Editing a nanobody against an SprT-like family protein

Target, an SprT-like family protein: MNIPSAEYFEVFLDKIYHCKKPFEVKVRDRMPKTRMGSYSPSFYRINIYSKWIVACPLEEIAIHEYAHHIHWTEHEGHRRKGDDRMHGKNFWRIYSALMSNAIRLGLYNDNLIEDIVTK

Starting nanobody, numbered sequentially: QVQLVESGGGSVQAGGSLRLSCAASGTISSIYSIGWFRQAPGKEREGVAALYIRSGRTYYADSVKGRFTVSLDNAKNTVYLQMNSLKPEDTALYYCAAFIIRYGDSSSLYPKAYWGQGTQVTVSA

All structures and binding outcomes here are predictions, with no measurements behind them.

1. Q: The binder gets tyrosine in place of Arg57, which salt-bridges target Asp110, and histidine in place of Tyr103, which touches target His64, His87, Trp92 and Glu114. Is the prediction stronger binder, weaker binder or no change? A: No change, so the starting design remains the current lead. Tyr57 hydrogen-bonds to target Asn109's backbone, perhaps offsetting losses at His103, which keeps only Trp92.

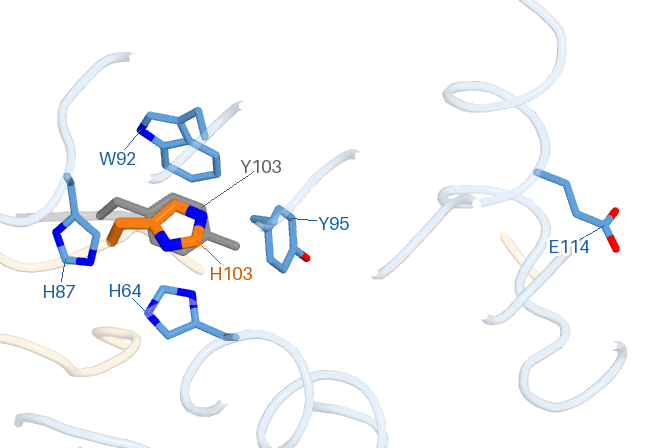
Histidine (orange) in place of Tyr103 (gray), with target His64, His87 and Trp92 (blue). Here and below, any dashes link polar atoms that lie close in one sampled model; the text goes by what most predictions agree on, which may be fewer bonds.

2. Q: Binder Ala50 touches target Val54, and Ser55 hydrogen-bonds to target Asp110. Do leucine in place of Ala50 and phenylalanine in place of Ser55 make it stickier? A: No, far less sticky by prediction, and both are dropped. No reliable pose emerges; either larger side chain may crowd the interface.

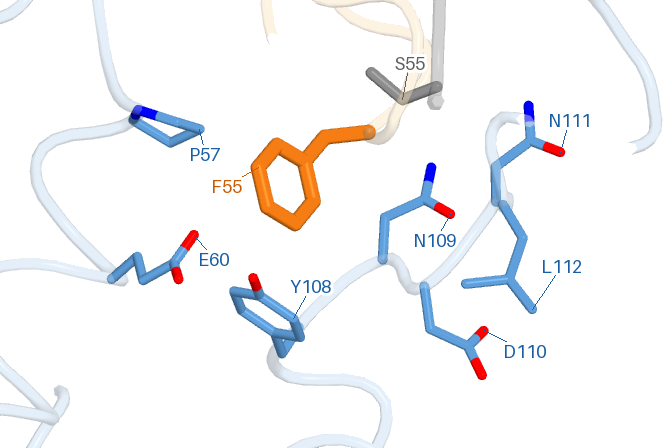
Phenylalanine in place of Ser55, near target Asp110 and Asn111.

3. Q: Binder Tyr52 hydrogen-bonds to target Ile53's backbone, and Tyr59 rests against target Ile53 and Val54. What's the verdict on leucine in place of Tyr52 and phenylalanine in place of Tyr59? A: Unfavourable, with much weaker predicted binding. Neither is kept. The pose is uncertain, but leucine cannot supply Tyr52's hydrogen bond.

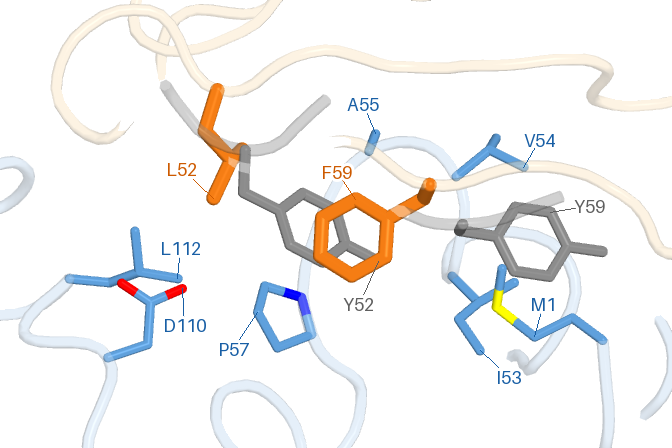
Leucine in place of Tyr52 and phenylalanine in place of Tyr59, near target Ile53 and Val54.

4. Q: This round puts asparagine in place of Ser33, which bonds to target Ala55's backbone, and histidine in place of Arg57, target Asp110's partner. Stronger, weaker or unchanged? A: A weaker predicted binder, so the current lead stands. Asn33 keeps the bond, while His57 touches target Ile113. Losing the salt bridge and binder Ser55's bond to Asp110 may contribute.

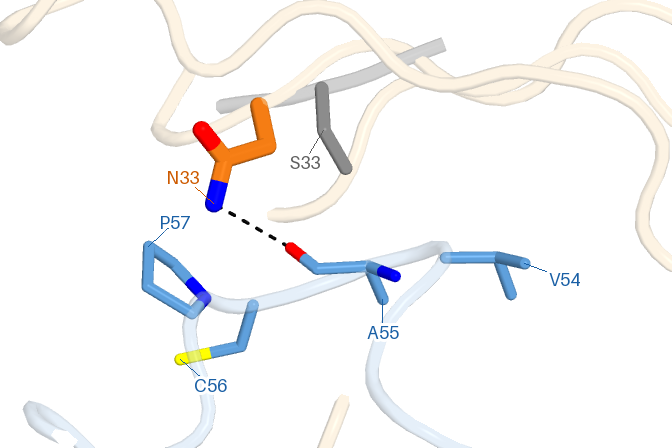
Asparagine in place of Ser33, near target Ala55.

5. Q: Binder Ser30 has no steady contact, Ser108 meets target Arg35 and Gly37, and Pro111 touches target Arg35, Met36 and Trp52. Do lysine in place of Ser30, leucine in place of Ser108 and phenylalanine in place of Pro111 make it stickier? A: Yes, stickier as modelled, and all three carry forward. Lys30 stays free, and Leu108 touches target Arg35 and Ser38. Phe111 lies against target Thr34, Met36 and Trp52 and adds a backbone bond to Thr34, a plausible but unisolated contribution.

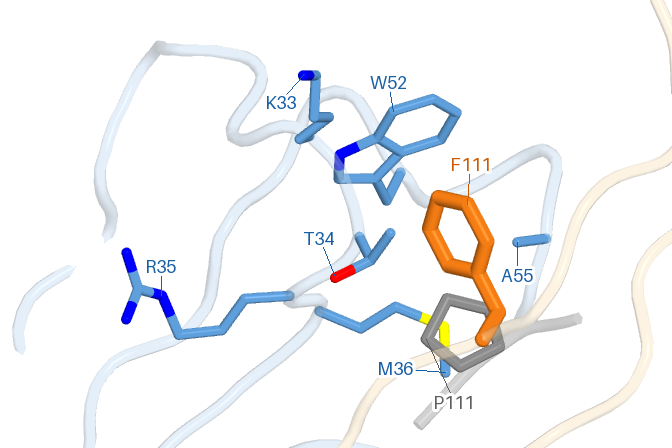
Phenylalanine in place of Pro111, near target Thr34, Met36 and Trp52.

6. Q: Binder Ile101 touches target Met36 and Cys56, Gly104's backbone bonds to target His87, and Phe111 covers target Thr34, Met36 and Trp52. What's the verdict on phenylalanine in place of Ile101, histidine in place of Gly104 and isoleucine in place of Phe111? A: Unfavourable: predicted binding falls sharply, and all are discarded. Phe101 and Ile111 keep their neighbours, but the bonds to His87 and Thr34 disappear, possibly explaining the fall.

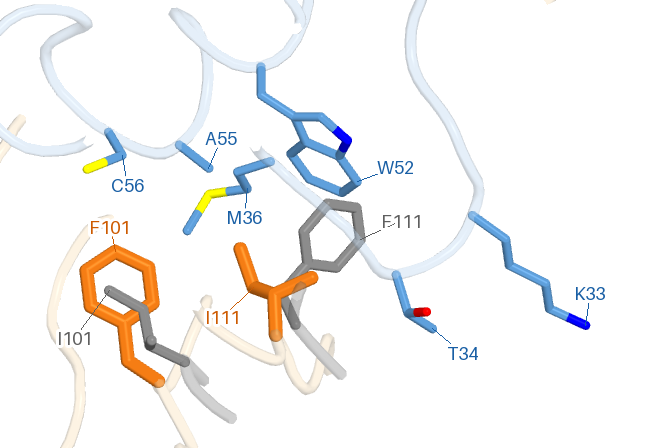
Isoleucine in place of Phe111 and phenylalanine in place of Ile101, near target Met36 and Trp52.

7. Q: Take threonine in place of binder Ser55, now without steady contacts, and serine in place of Leu108, which touches target Arg35 and Ser38. Stronger, weaker or unchanged? A: A stronger predicted binder, which becomes the current lead. Ser108 keeps Arg35. Thr55 reaches target Asp110, which also gains a salt bridge from binder Arg54, so better engagement of that acidic residue may help.

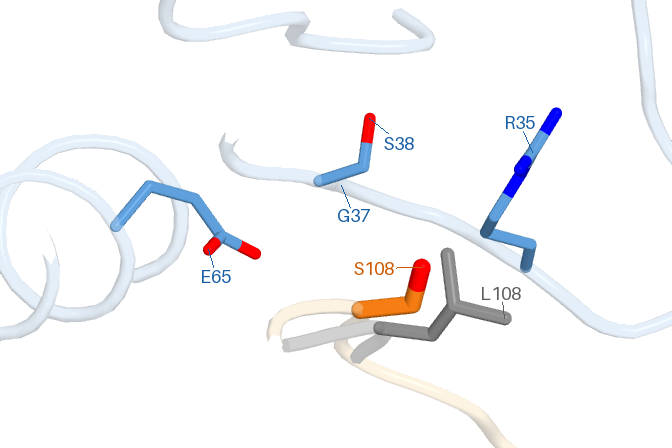
Serine in place of Leu108, near target Arg35 and Ser38.

8. Q: Binder Phe99 touches target Trp52, Val54 and Ala55, and Ile101 touches target Met36. Do tyrosine in place of Phe99 and valine in place of Ile101 make it stickier? A: No, computed to be far less sticky, and neither stays. Tyr99 loses Val54 and Val101 loses Met36, suggesting poorer hydrophobic packing.

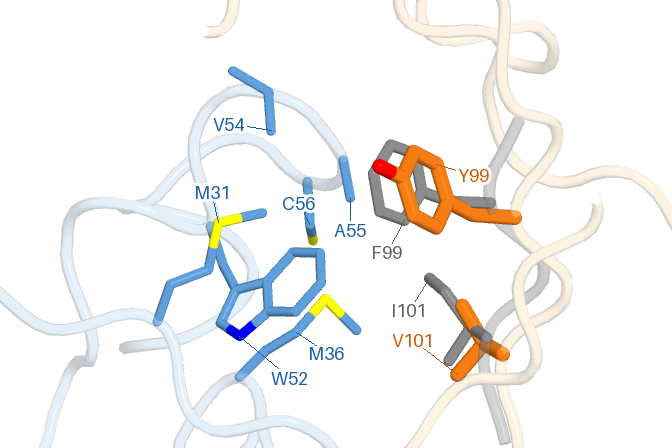
Tyrosine in place of Phe99 and valine in place of Ile101, near target Met36 and Val54.

9. Q: Binder Tyr52 bonds to target Ile53, and Phe111 spans target Lys33 to Met36 and Trp52. What's the verdict on phenylalanine in place of Tyr52 and tryptophan in place of Phe111? A: Unfavourable, with far weaker predicted binding. The current lead stays. Without a dependable pose, the missing hydroxyl and bulkier ring are only suspects.

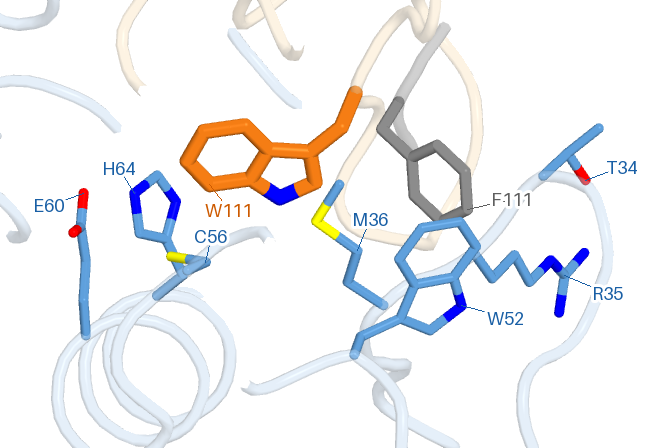
Tryptophan in place of Phe111, near target Met36 and Trp52.

10. Q: Take isoleucine in place of binder Tyr59, which touches target Asn2, Ile53 and Val54, and isoleucine in place of Ser106, which grazes target His68, Met86 and His87. Stronger, weaker or unchanged? A: A weaker predicted binder, so neither is kept. Ile59 trades Asn2 for target Met1, and Ile106 remains peripheral. Binder Glu44 loses its salt bridge to target Lys51, which may matter.

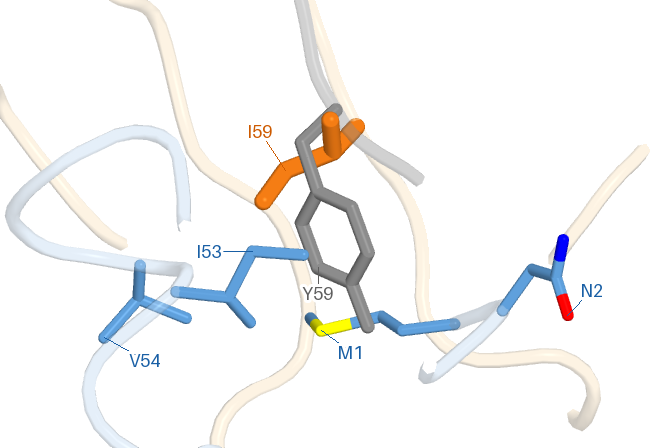
Isoleucine in place of Tyr59, near target Met1, Asn2, Ile53 and Val54.

11. Q: Binder Leu109 nestles against target Met36, Gly37, Ile61 and His64, while Phe111 covers the target's Lys33 to Met36 loop and Trp52. Do valine in place of Leu109 and serine in place of Phe111 make it stickier? A: No, much less sticky as modelled, and both are dropped. Val109 loses Ile61, and Ser111 packs against only Met36 and Trp52. Backbone pairing survives, suggesting that side-chain bulk matters too.

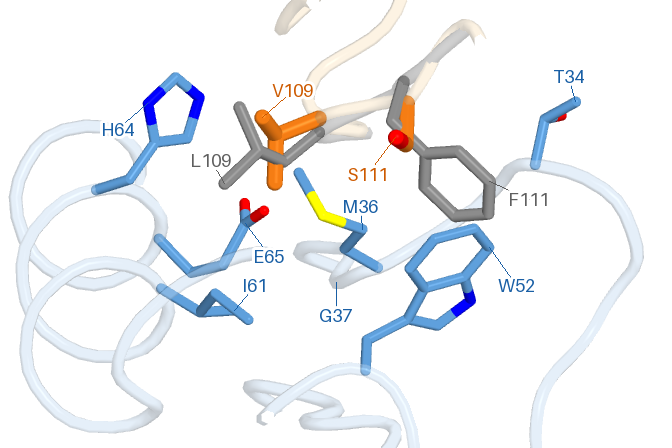
Valine in place of Leu109 and serine in place of Phe111, near target Met36 and Ile61.

12. Q: What's the verdict on phenylalanine in place of binder Tyr52, target Ile53's partner, and proline in place of Ser106, which brushes target His68, Met86 and His87? A: Unfavourable, with much weaker computed binding. Neither stays. Phe52 still touches target Cys56 and Pro57 but loses the Ile53 bond, and Pro106 has no steady contact. The lost hydroxyl or a stiffened loop could be responsible.

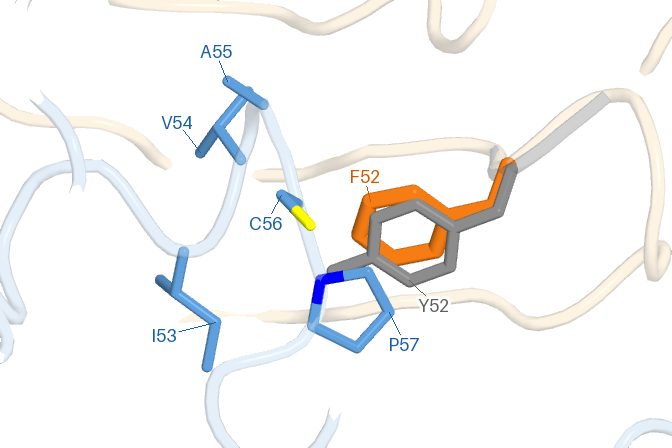
Phenylalanine in place of Tyr52, near target Ile53, Cys56 and Pro57.

13. Q: Take phenylalanine in place of binder Tyr103, which touches target His64, His87 and Trp92, and asparagine in place of Tyr110, which touches target Thr34 and Arg35. Stronger, weaker or unchanged? A: A stronger predicted binder, and both carry forward. Phe103 keeps all three partners, so the hydroxyl seems dispensable, and Asn110 keeps Thr34. Binder Ser108 gains a backbone bond to His87, which may help.

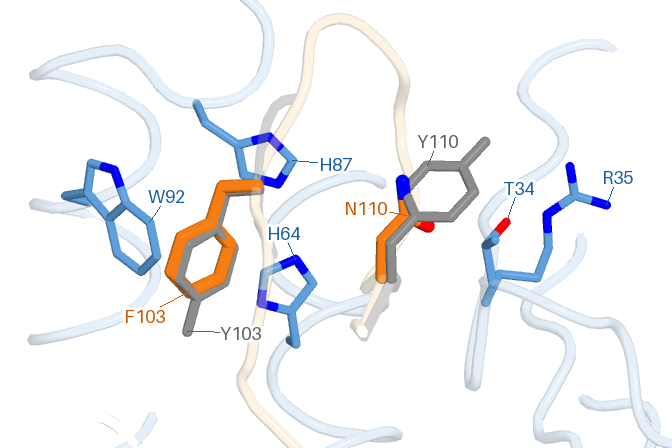
Phenylalanine in place of Tyr103 and asparagine in place of Tyr110, with target Thr34, His87 and Trp92.

14. Q: Binder Gly104 bonds to target His87, and Phe111 holds the target's Thr34 loop. Do alanine in place of Gly104 and glycine in place of Phe111 make it stickier? A: No, predicted to be far less sticky, so the current lead stands. Ala104 only grazes target Trp92, Gly111 loses its contacts and the pose shifts, probably because two anchors are gone.

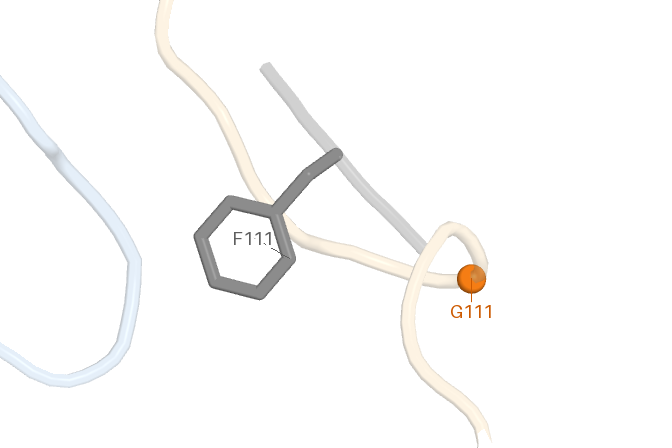
Glycine in place of Phe111, with the old binder laid onto the new pose.

15. Q: Binder Phe99 and Phe111 both lean on target Trp52. What's the verdict on methionine in place of Phe99 and tyrosine in place of Phe111? A: Unfavourable, with far weaker predicted binding. Neither is kept, and no trustworthy pose is available to explain why.

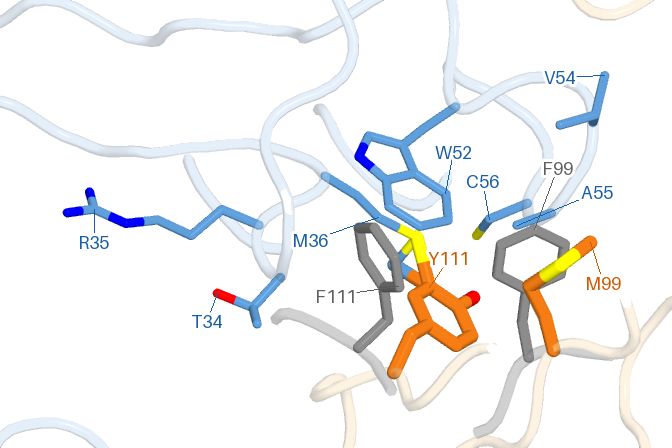
Tyrosine in place of Phe111 and methionine in place of Phe99, near target Met36 and Trp52.

The best design, from round 13, carries Lys30, Thr55, Phe103, Asn110 and Phe111, and is predicted to bind far better than the start: QVQLVESGGGSVQAGGSLRLSCAASGTISKIYSIGWFRQAPGKEREGVAALYIRTGRTYYADSVKGRFTVSLDNAKNTVYLQMNSLKPEDTALYYCAAFIIRFGDSSSLNFKAYWGQGTQVTVSA

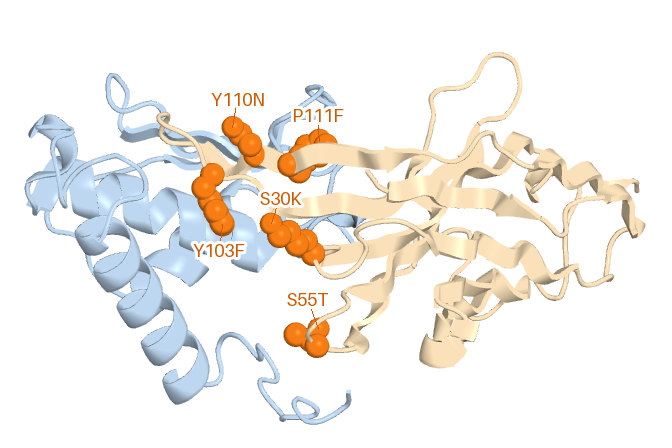
The final complex, with the target pale blue, the binder pale orange and changed side chains as orange spheres.

The predictions favour hydrophobic cover over target Met36, Trp52, Val54 and Ile61, supplied by binder Phe99, Ile101, Leu109 and Phe111, with backbone pairing along the target's Thr34 to Gly37 loop. They also favour binder Phe103's ring against target His64, His87 and Trp92, glycine at 104, hydrogen-bonding hydroxyls at Ser33 and Tyr52, and Arg54 and Thr55 beside target Asp110.

They disfavour removing binder Tyr52's hydroxyl, shortening Ile101 or Leu109, adding large side chains at 50 and 55, and replacing Phe99, Gly104 or Phe111. Every round combines edits, so each single-position preference remains an inference.